# Residue replacements in a nanobody against a bacterial VOC domain protein

The target is a bacterial VOC domain-containing protein. The site considered here spans one face of a helix, the neighbouring strands and their adjoining loops, and it mixes charged side chains with small hydrophobic ones.

Target sequence: MPLNRLVIYAGNVVETARFYEKHFGFKATSLPGDRIVELVAQDGGANIMLHQAAKGQRSGQSTVKLVFDVEDVEAFCRQCAENGLEFGAIHNADGYQFANAKDPCQNSISVSSRAFRKE

Starting nanobody (VHH): QVQLQESGGGLVQPGGSLRLSCAASGFSMIFYHMSWVRQAPGEGREWVSSISMLTGVTYYADSVKGRFTIARDNVKNTLYLLMDSLKSDDTAVYYCARVKVTPRNRRPDYWGQGTQVTVSS

Predicted structure:
């Protein structure tokens, strides 16, 4: 049974949907009367479900990080910077690179070339 | 009854500008991605631009980037295409299309009747 969906509680659902749609290629969809905005993955991986955060729900408290597989970390970070998302420094690890940022909900996110590392 | 009605087409000289409109009735655009698609004489349909009506994120074909601007007005339930620096190969019928997003389906599920754009000197 696959892990196919993540739920993010967002203080601003539309802003968070825009972030993931603009930078990570999700497509935002919703239905009349539904409380969920769904971010449909276009290149495999899990979908993201956005739910309005409860009053008083704090952001950024998860110890979970969302990792996106990218073959060329430097090129992806350059493209994101042109579109208004600044990643931190590019880190070099054993045979791959990664860089970190925050989403609008203060969740930790990363782009990583680890999935493309040669063995 | 879903209806999409394009307008704003016409005859224009190279380098000119036009603004296309697409008014929707029978559904709310905000729940969909909306697209402009064009068809030149004797050719297949070519995707031009799309917008997420919810988030405002825009997408452009390389052939129109920097010249065309897609815009939305969710209050008026209306989609726009602002076309600048028009060239003769932009001559086509322009269609407004509604897209239901799925992981494997990027095809429009509903189309307007189209509006003719003709660019000639």
């Amino acid at each position: 049974m696959p892990l196919n969906r993540l739920v993010i509680y967002a203080g601003n659902v539309v802003e968070t949907a825009r972030f993931y749609e603009k930078h990570f290629g999700f497509k935002a969809t919703s239905l009349p009367g539904d409380r969920i905005v769904e971010l449909v993955a276009q290149d495999g991986g899990a979908n993201i479900m956005l739910h309005q955060a409860a009053k008083g729900q704090r952001s950024g408290q998860s110890t979970v990080k969302l990792v996106f597989d990218v073959e060329d970390v430097e090129a992806f970070c350059r493209q994101c910077a042109e579109n208004g998302l600044e990643f931190g420094a590019i880190h070099n690890a054993d045979g791959y690179q990664f860089a970190n940022a925050k989403d609008p909900c203060q969740n930790s996110i990363s782009v990583s070339s680890r999935a493309f590392r040669k063995e | 009854q879903v209806q999409l009605q394009e307008s704003g087409g016409g005859l224009v000289q190279p380098g000119g500008s036009l603004r296309l409109s697409c008014a929707a009735s029978g559904f709310s655009m905000i729940f969909y991605h909306m697209s402009w698609v064009r068809q030149a004489p004797g050719e297949g349909r070519e995707w031009v631009s799309s917008i997420s009506m919810l988030t405002g994120v825009t997408y452009y074909a390389d052939s129109v980037k920097g010249r065309f601007t897609i815009a939305r007005d969710n209050v008026k339930n209306t989609l726009y295409l602002l076309m600048d620096s028009l060239k003769s190969d932009d001559t086509a019928v322009y269609y407004c299309a509604r897209v239901k997003v799925t992981p494997r389906n990027r095809r429009p599920d509903y189309w307007g009747q189209g509006t003719q754009v003709t660019v000639s000197s």

All structures and binding outcomes below are computed predictions, and none comes from an experiment. Residues are numbered sequentially along each chain, without an antibody numbering scheme. Each round makes replacements in the reference, meaning the best nanobody so far, and they are carried forward only where stated.

## Round 1: F31Y and V57L

Binder F31 in CDR1 rests against target S30, L31 and P32, while V57 in CDR2 lies on target R18, E21 and K22. With both replaced, the modelled interface improves, and this variant becomes the reference. Both new residues keep those contacts, and Y31 adds a backbone hydrogen bond with target T29. That bond or leucine's longer reach may help, but their effects cannot be separated.

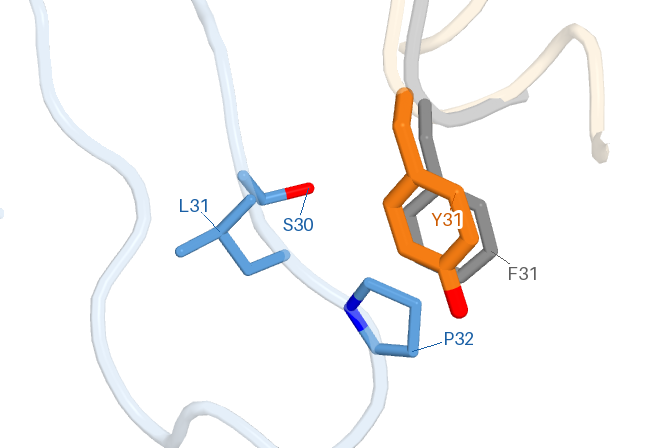
F31Y beside target S30, L31 and P32, with the old side chain gray, the new one orange and target residues blue. Here and below, any dashes link polar atoms that lie close in one sampled model; the text counts only contacts that most of the models share.

## Round 2: H33L

In CDR1, H33 hydrogen-bonds to target E21 and leans on target K27. Predicted affinity decreases with leucine. It only grazes K27 and has no polar group to offer the carboxylate, which probably explains the loss.

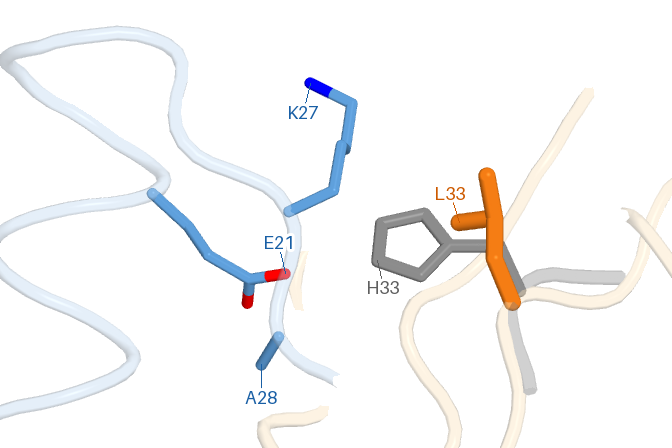
H33L with target E21, K27 and A28.

## Round 3: T55F

T55 in CDR2 sits against target A17 and R18, making a backbone hydrogen bond with R18 and another hydrogen bond to E21. Phenylalanine is predicted to be severely damaging. No reliable binding pose emerges, plausibly because the ring lacks a hydroxyl and is too large to sit so near the helix.

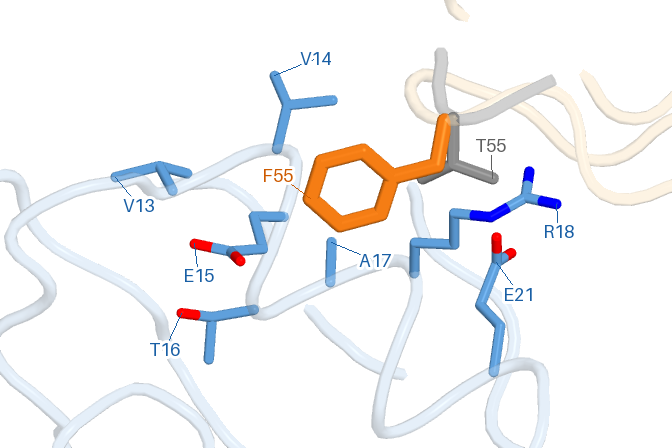
T55F overlaid on the reference pose, with target helix residues including A17, R18 and E21.

## Round 4: Y31V and N105V

Binder Y31 covers target S30, L31 and P32 and bonds with T29, whereas N105 in CDR3 only brushes target Q42. Predicted affinity decreases sharply for the pair. The nanobody cannot be placed with confidence. Losing the ring at position 31 is a possible cause, though N105V may contribute.

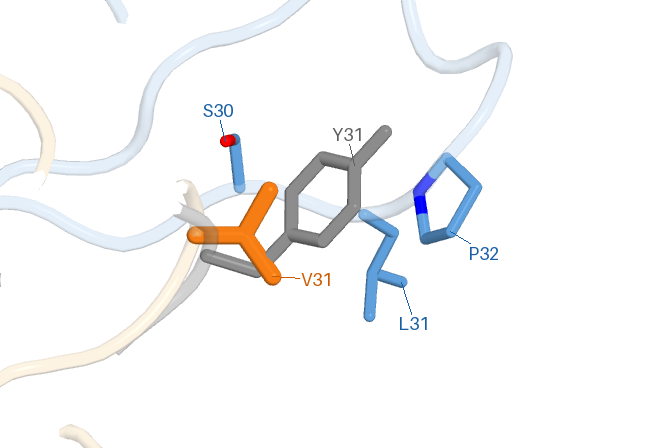
Y31V superimposed on the reference pose, near target S30, L31 and P32.

## Round 5: L54R and T102S

L54 in CDR2 contacts target V14 and V37, and T102 in CDR3 makes a backbone hydrogen bond with target Q42. The modelled interface deteriorates greatly, leaving no dependable pose. A charged arginine probably suits the two valines poorly, although its effect is not isolated from that of T102S.

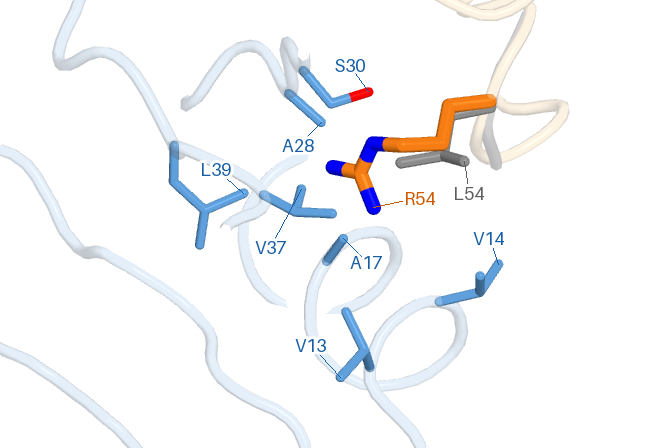
L54R laid onto the reference pose, among target residues including V14, A17 and V37.

## Round 6: R106N

R106 in CDR3 has no lasting contact with the target. Asparagine is predicted to be advantageous and joins the reference. N106 hydrogen-bonds to target Q42, suggesting that a short, neutral amide pairs with this loop more readily than a long, flexible cation.

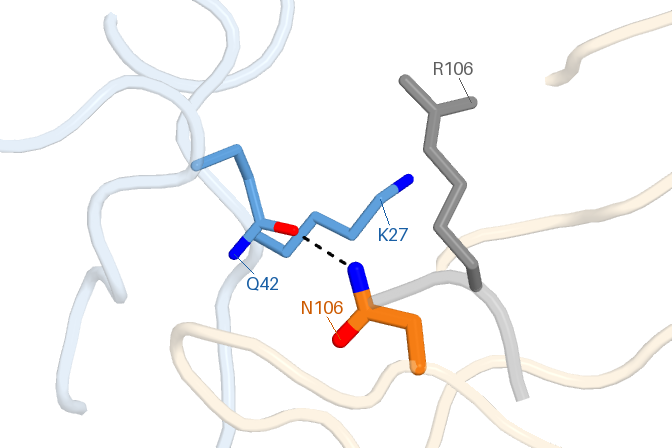
R106N with target K27 and Q42.

## Round 7: L57E

Binder L57 lies across target R18, E21 and K22. With glutamate there, predicted affinity decreases. E57 forms a salt bridge with R18 and still touches the other two, but binder T55 loses its backbone hydrogen bond with R18. That loss, along with a like charge near target E21, may outweigh the new ion pair.

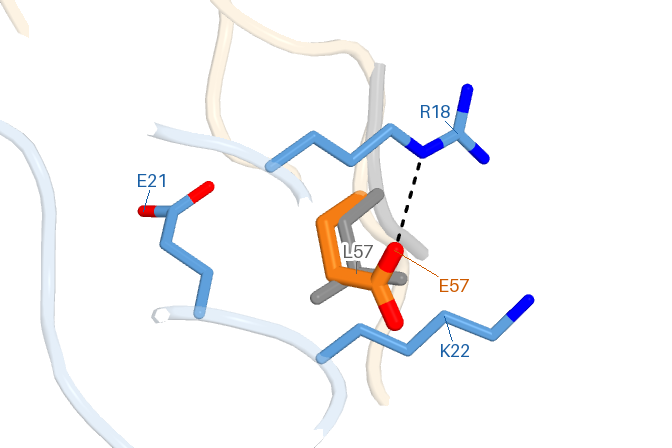
L57E beside target R18, E21 and K22.

## Round 8: L57T and P103F

Binder L57 contacts target R18, E21 and K22, while P103 in CDR3 rests on target V40. Together the replacements are predicted to be highly damaging. T57 keeps only E21, to which it hydrogen-bonds, and F103 skims target V40 and N47. Binder S52 loses its bond to E21, although H33 gains one to the target A28 backbone and T55 gains contact with E21. Poorer packing at either replaced position could be responsible.

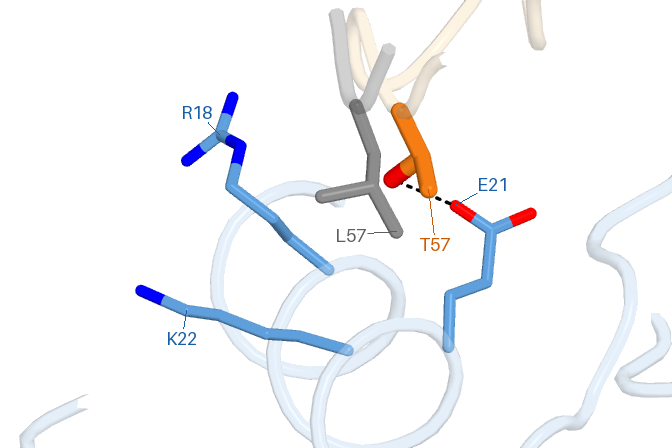
L57T with target R18, E21 and K22.

## Round 9: S52R and Y59N

In CDR2, S52 hydrogen-bonds to target E21, and Y59 lightly touches target E21 and K27. A large decrease in predicted affinity follows, and the pose becomes uncertain. Arginine complements E21 in charge but may not fit the space a serine occupies. The share due to Y59N is unknown.

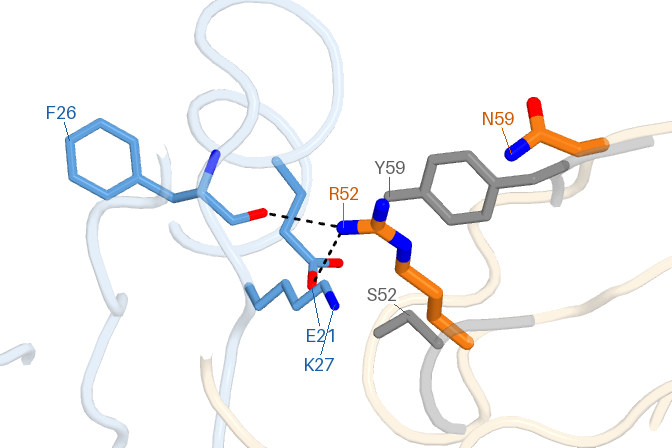
S52R and Y59N near target E21, F26 and K27.

## Round 10: Y31H

In the current reference, binder Y31 lies against target S30, L31 and P32. Predicted affinity increases with histidine, which is carried forward. H31 preserves that packing and adds a backbone hydrogen bond with target T29, a backbone-to-backbone bond with S30 and a further hydrogen bond to S30. The compact imidazole seems to provide both a flat surface and a well-placed polar atom.

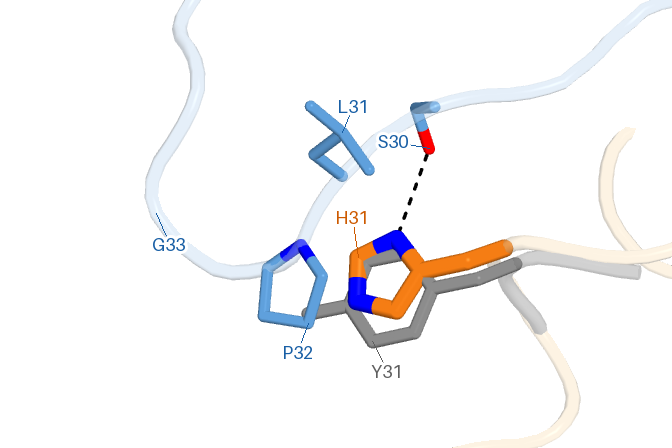
Y31H beside target S30, L31, P32 and G33.

## Round 11: H31F

Binder H31 bonds with target T29 and S30 while covering S30, L31 and P32. The modelled interface deteriorates when phenylalanine takes its place. The packing and backbone bonds survive, but the additional hydrogen bond to S30 disappears, which points to that bond as part of histidine's advantage.

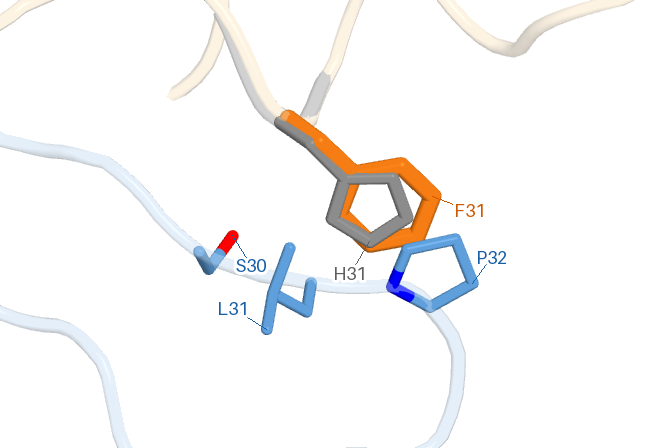
H31F with target S30, L31 and P32.

## Round 12: G56T

G56 in CDR2 makes only glancing contact with target R18. Threonine is predicted to be very damaging, and no convincing pose is found. So light a contact does not explain this, but the loop may need a backbone conformation that favors glycine.

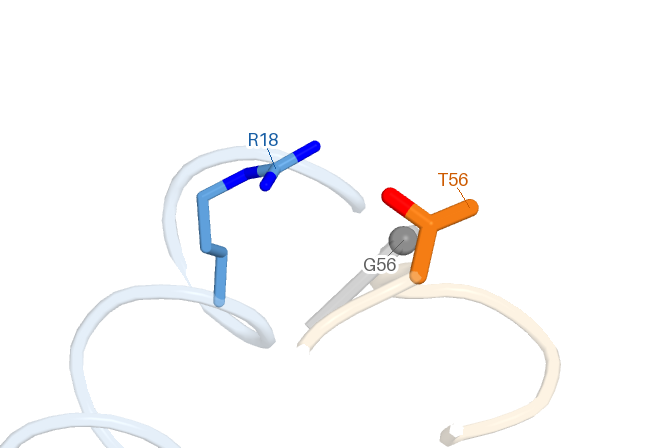
G56T next to target R18.

## Round 13: L57H

Binder L57 now rests on target E21 and K22. Predicted affinity decreases steeply with histidine. H57 touches the same residues, yet the nanobody shifts and its T102 loses the backbone hydrogen bond with target Q42. The rigid ring may be accommodated only by moving the whole binder.

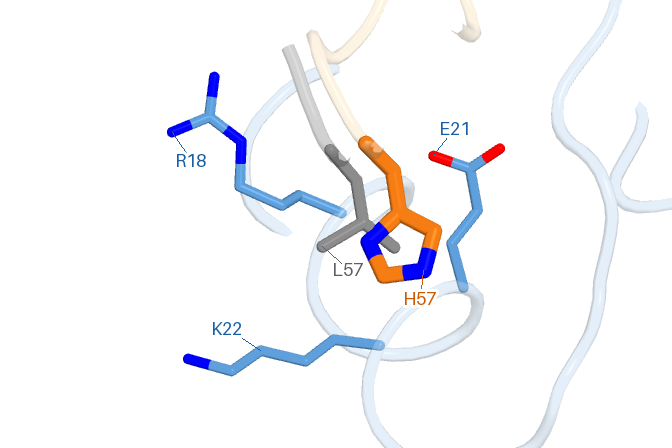
L57H beside target R18, E21 and K22.

## Round 14: G56E and V101Q

Binder G56 just reaches target R18, and V101 in CDR3 sits against target K27 and V40. Here the modelled interface deteriorates markedly. E56 still hardly meets R18, and Q101 exchanges V40 for target T29. Binder H31 loses its hydrogen bonds with T29 and S30, while binder M53 gains contact with both and H33 bonds to the target A28 backbone. Glutamine may disturb CDR1, but removing the glycine could also account for the result.

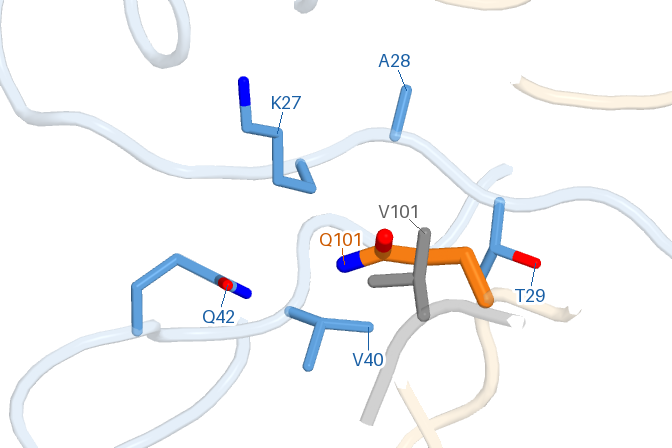
V101Q among target K27, A28, T29, V40 and Q42.

## Round 15: H33T

Binder H33 bonds to target E21 and lies alongside target K27. Threonine is predicted to be damaging. It keeps no stable contact with the target, so polarity without histidine's reach appears insufficient.

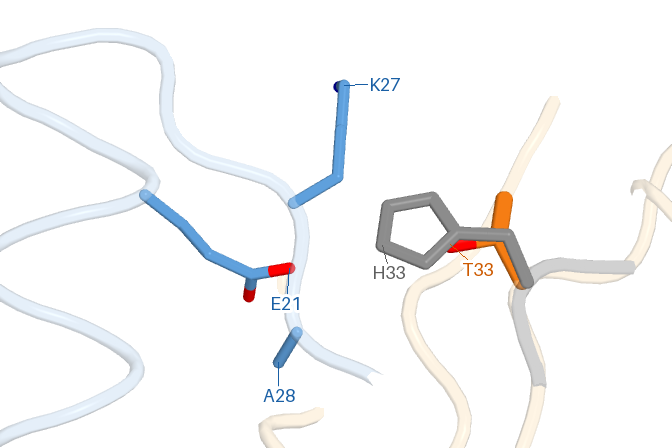
H33T with target E21, K27 and A28.

## Round 16: T55S

Binder T55 nestles against target A17 and R18 and hydrogen-bonds with R18 and E21. Predicted affinity decreases greatly with serine, and the complex has no well-defined pose. Because serine retains the hydroxyl, threonine's methyl group probably matters, either for packing or for orienting that hydroxyl.

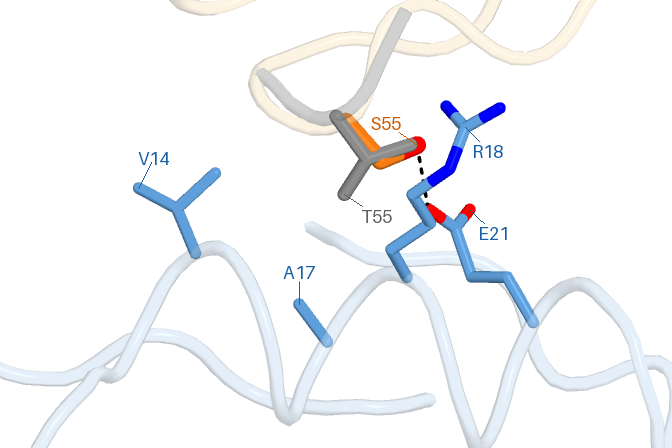
T55S near target V14, A17, R18 and E21.

## Round 17: S52K and P103A

Binder S52 bonds to target E21, and P103 contacts target V40. The combination is predicted to be strongly damaging and yields no trustworthy pose. Lysine may crowd E21 and alanine may loosen CDR3, but neither is tested alone.

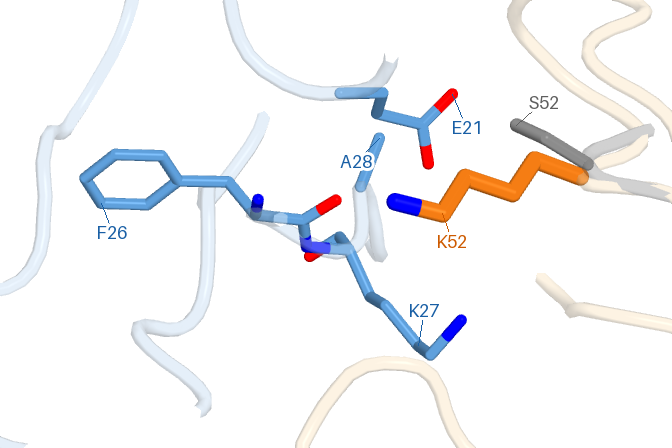
S52K overlaid on the reference pose, with target E21, F26, K27 and A28.

## Round 18: L54F

Binder L54 meets target V14 and V37. With phenylalanine, the modelled interface deteriorates substantially. The ring keeps both contacts and also reaches target V13, A17 and A28, while binder L57 regains target R18. These added contacts do not explain the result, though the patch may be overfilled.

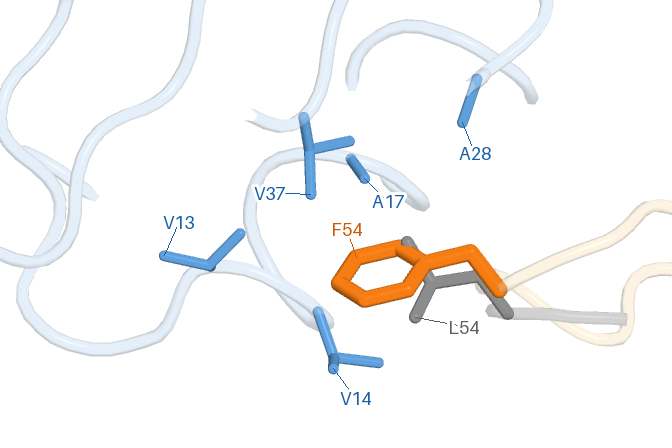
L54F among target V13, V14, A17, A28 and V37.

## Round 19: S52L

Binder S52, a hydrogen-bond partner of target E21, is replaced on its own. Predicted affinity decreases drastically, and no pose can be assigned with confidence. Leucine cannot make serine's side-chain bond and, like arginine and lysine, is probably too bulky here.

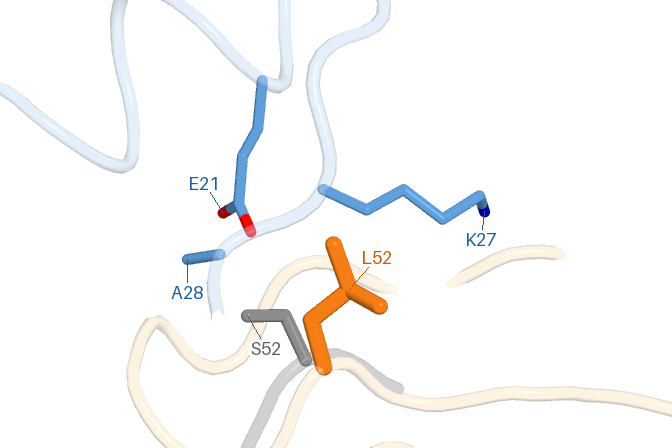
S52L with target E21, K27 and A28.

## The design carrying F31H, V57L and R106N

The best design overall is the reference established in round 10. Its predicted affinity is far higher than that of the starting nanobody, and its interface is modelled with confidence.

Final sequence: QVQLQESGGGLVQPGGSLRLSCAASGFSMIHYHMSWVRQAPGEGREWVSSISMLTGLTYYADSVKGRFTIARDNVKNTLYLLMDSLKSDDTAVYYCARVKVTPRNNRPDYWGQGTQVTVSS

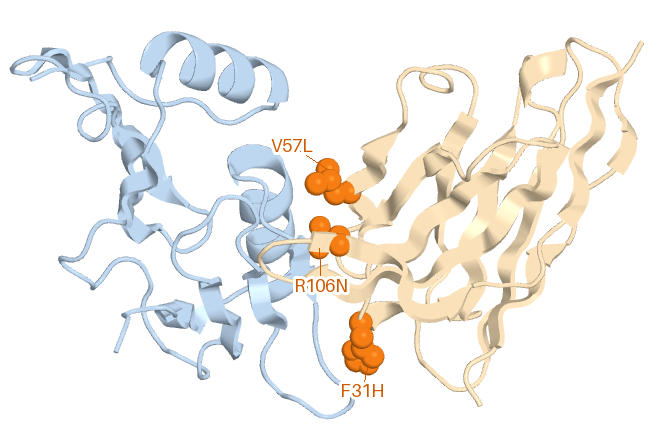
The whole final complex, with the target pale blue, the binder pale orange and the side chains that differ from the start as orange spheres.

At the target helix, the predictions favor surrounding E21 with hydrogen bonds from binder H33, S52 and T55. Shape appears to matter as much as polarity: position 33 needs histidine's reach, 52 a small side chain, and 55 threonine's branched hydroxyl. Nearby, they favor leucine at 54 against target V14 and V37, glycine at 56, and leucine at 57 over target E21 and K22.

Along the strands and loops, they favor histidine at binder position 31, which both covers and bonds to target S30, and asparagine at 106, which bonds to target Q42 and touches K27 in the final model. Binder V101 and P103 cover target V40, and T102 makes a backbone bond with Q42, although these three are varied only alongside other replacements.

The models argue against added bulk at binder positions 52, 54, 55 and 56, against trimming T55, and against glutamate or histidine at 57. A new salt bridge or a wider contact patch is not enough to raise predicted affinity, and this site appears to prefer closely fitting side chains that leave its hydrogen bonds intact.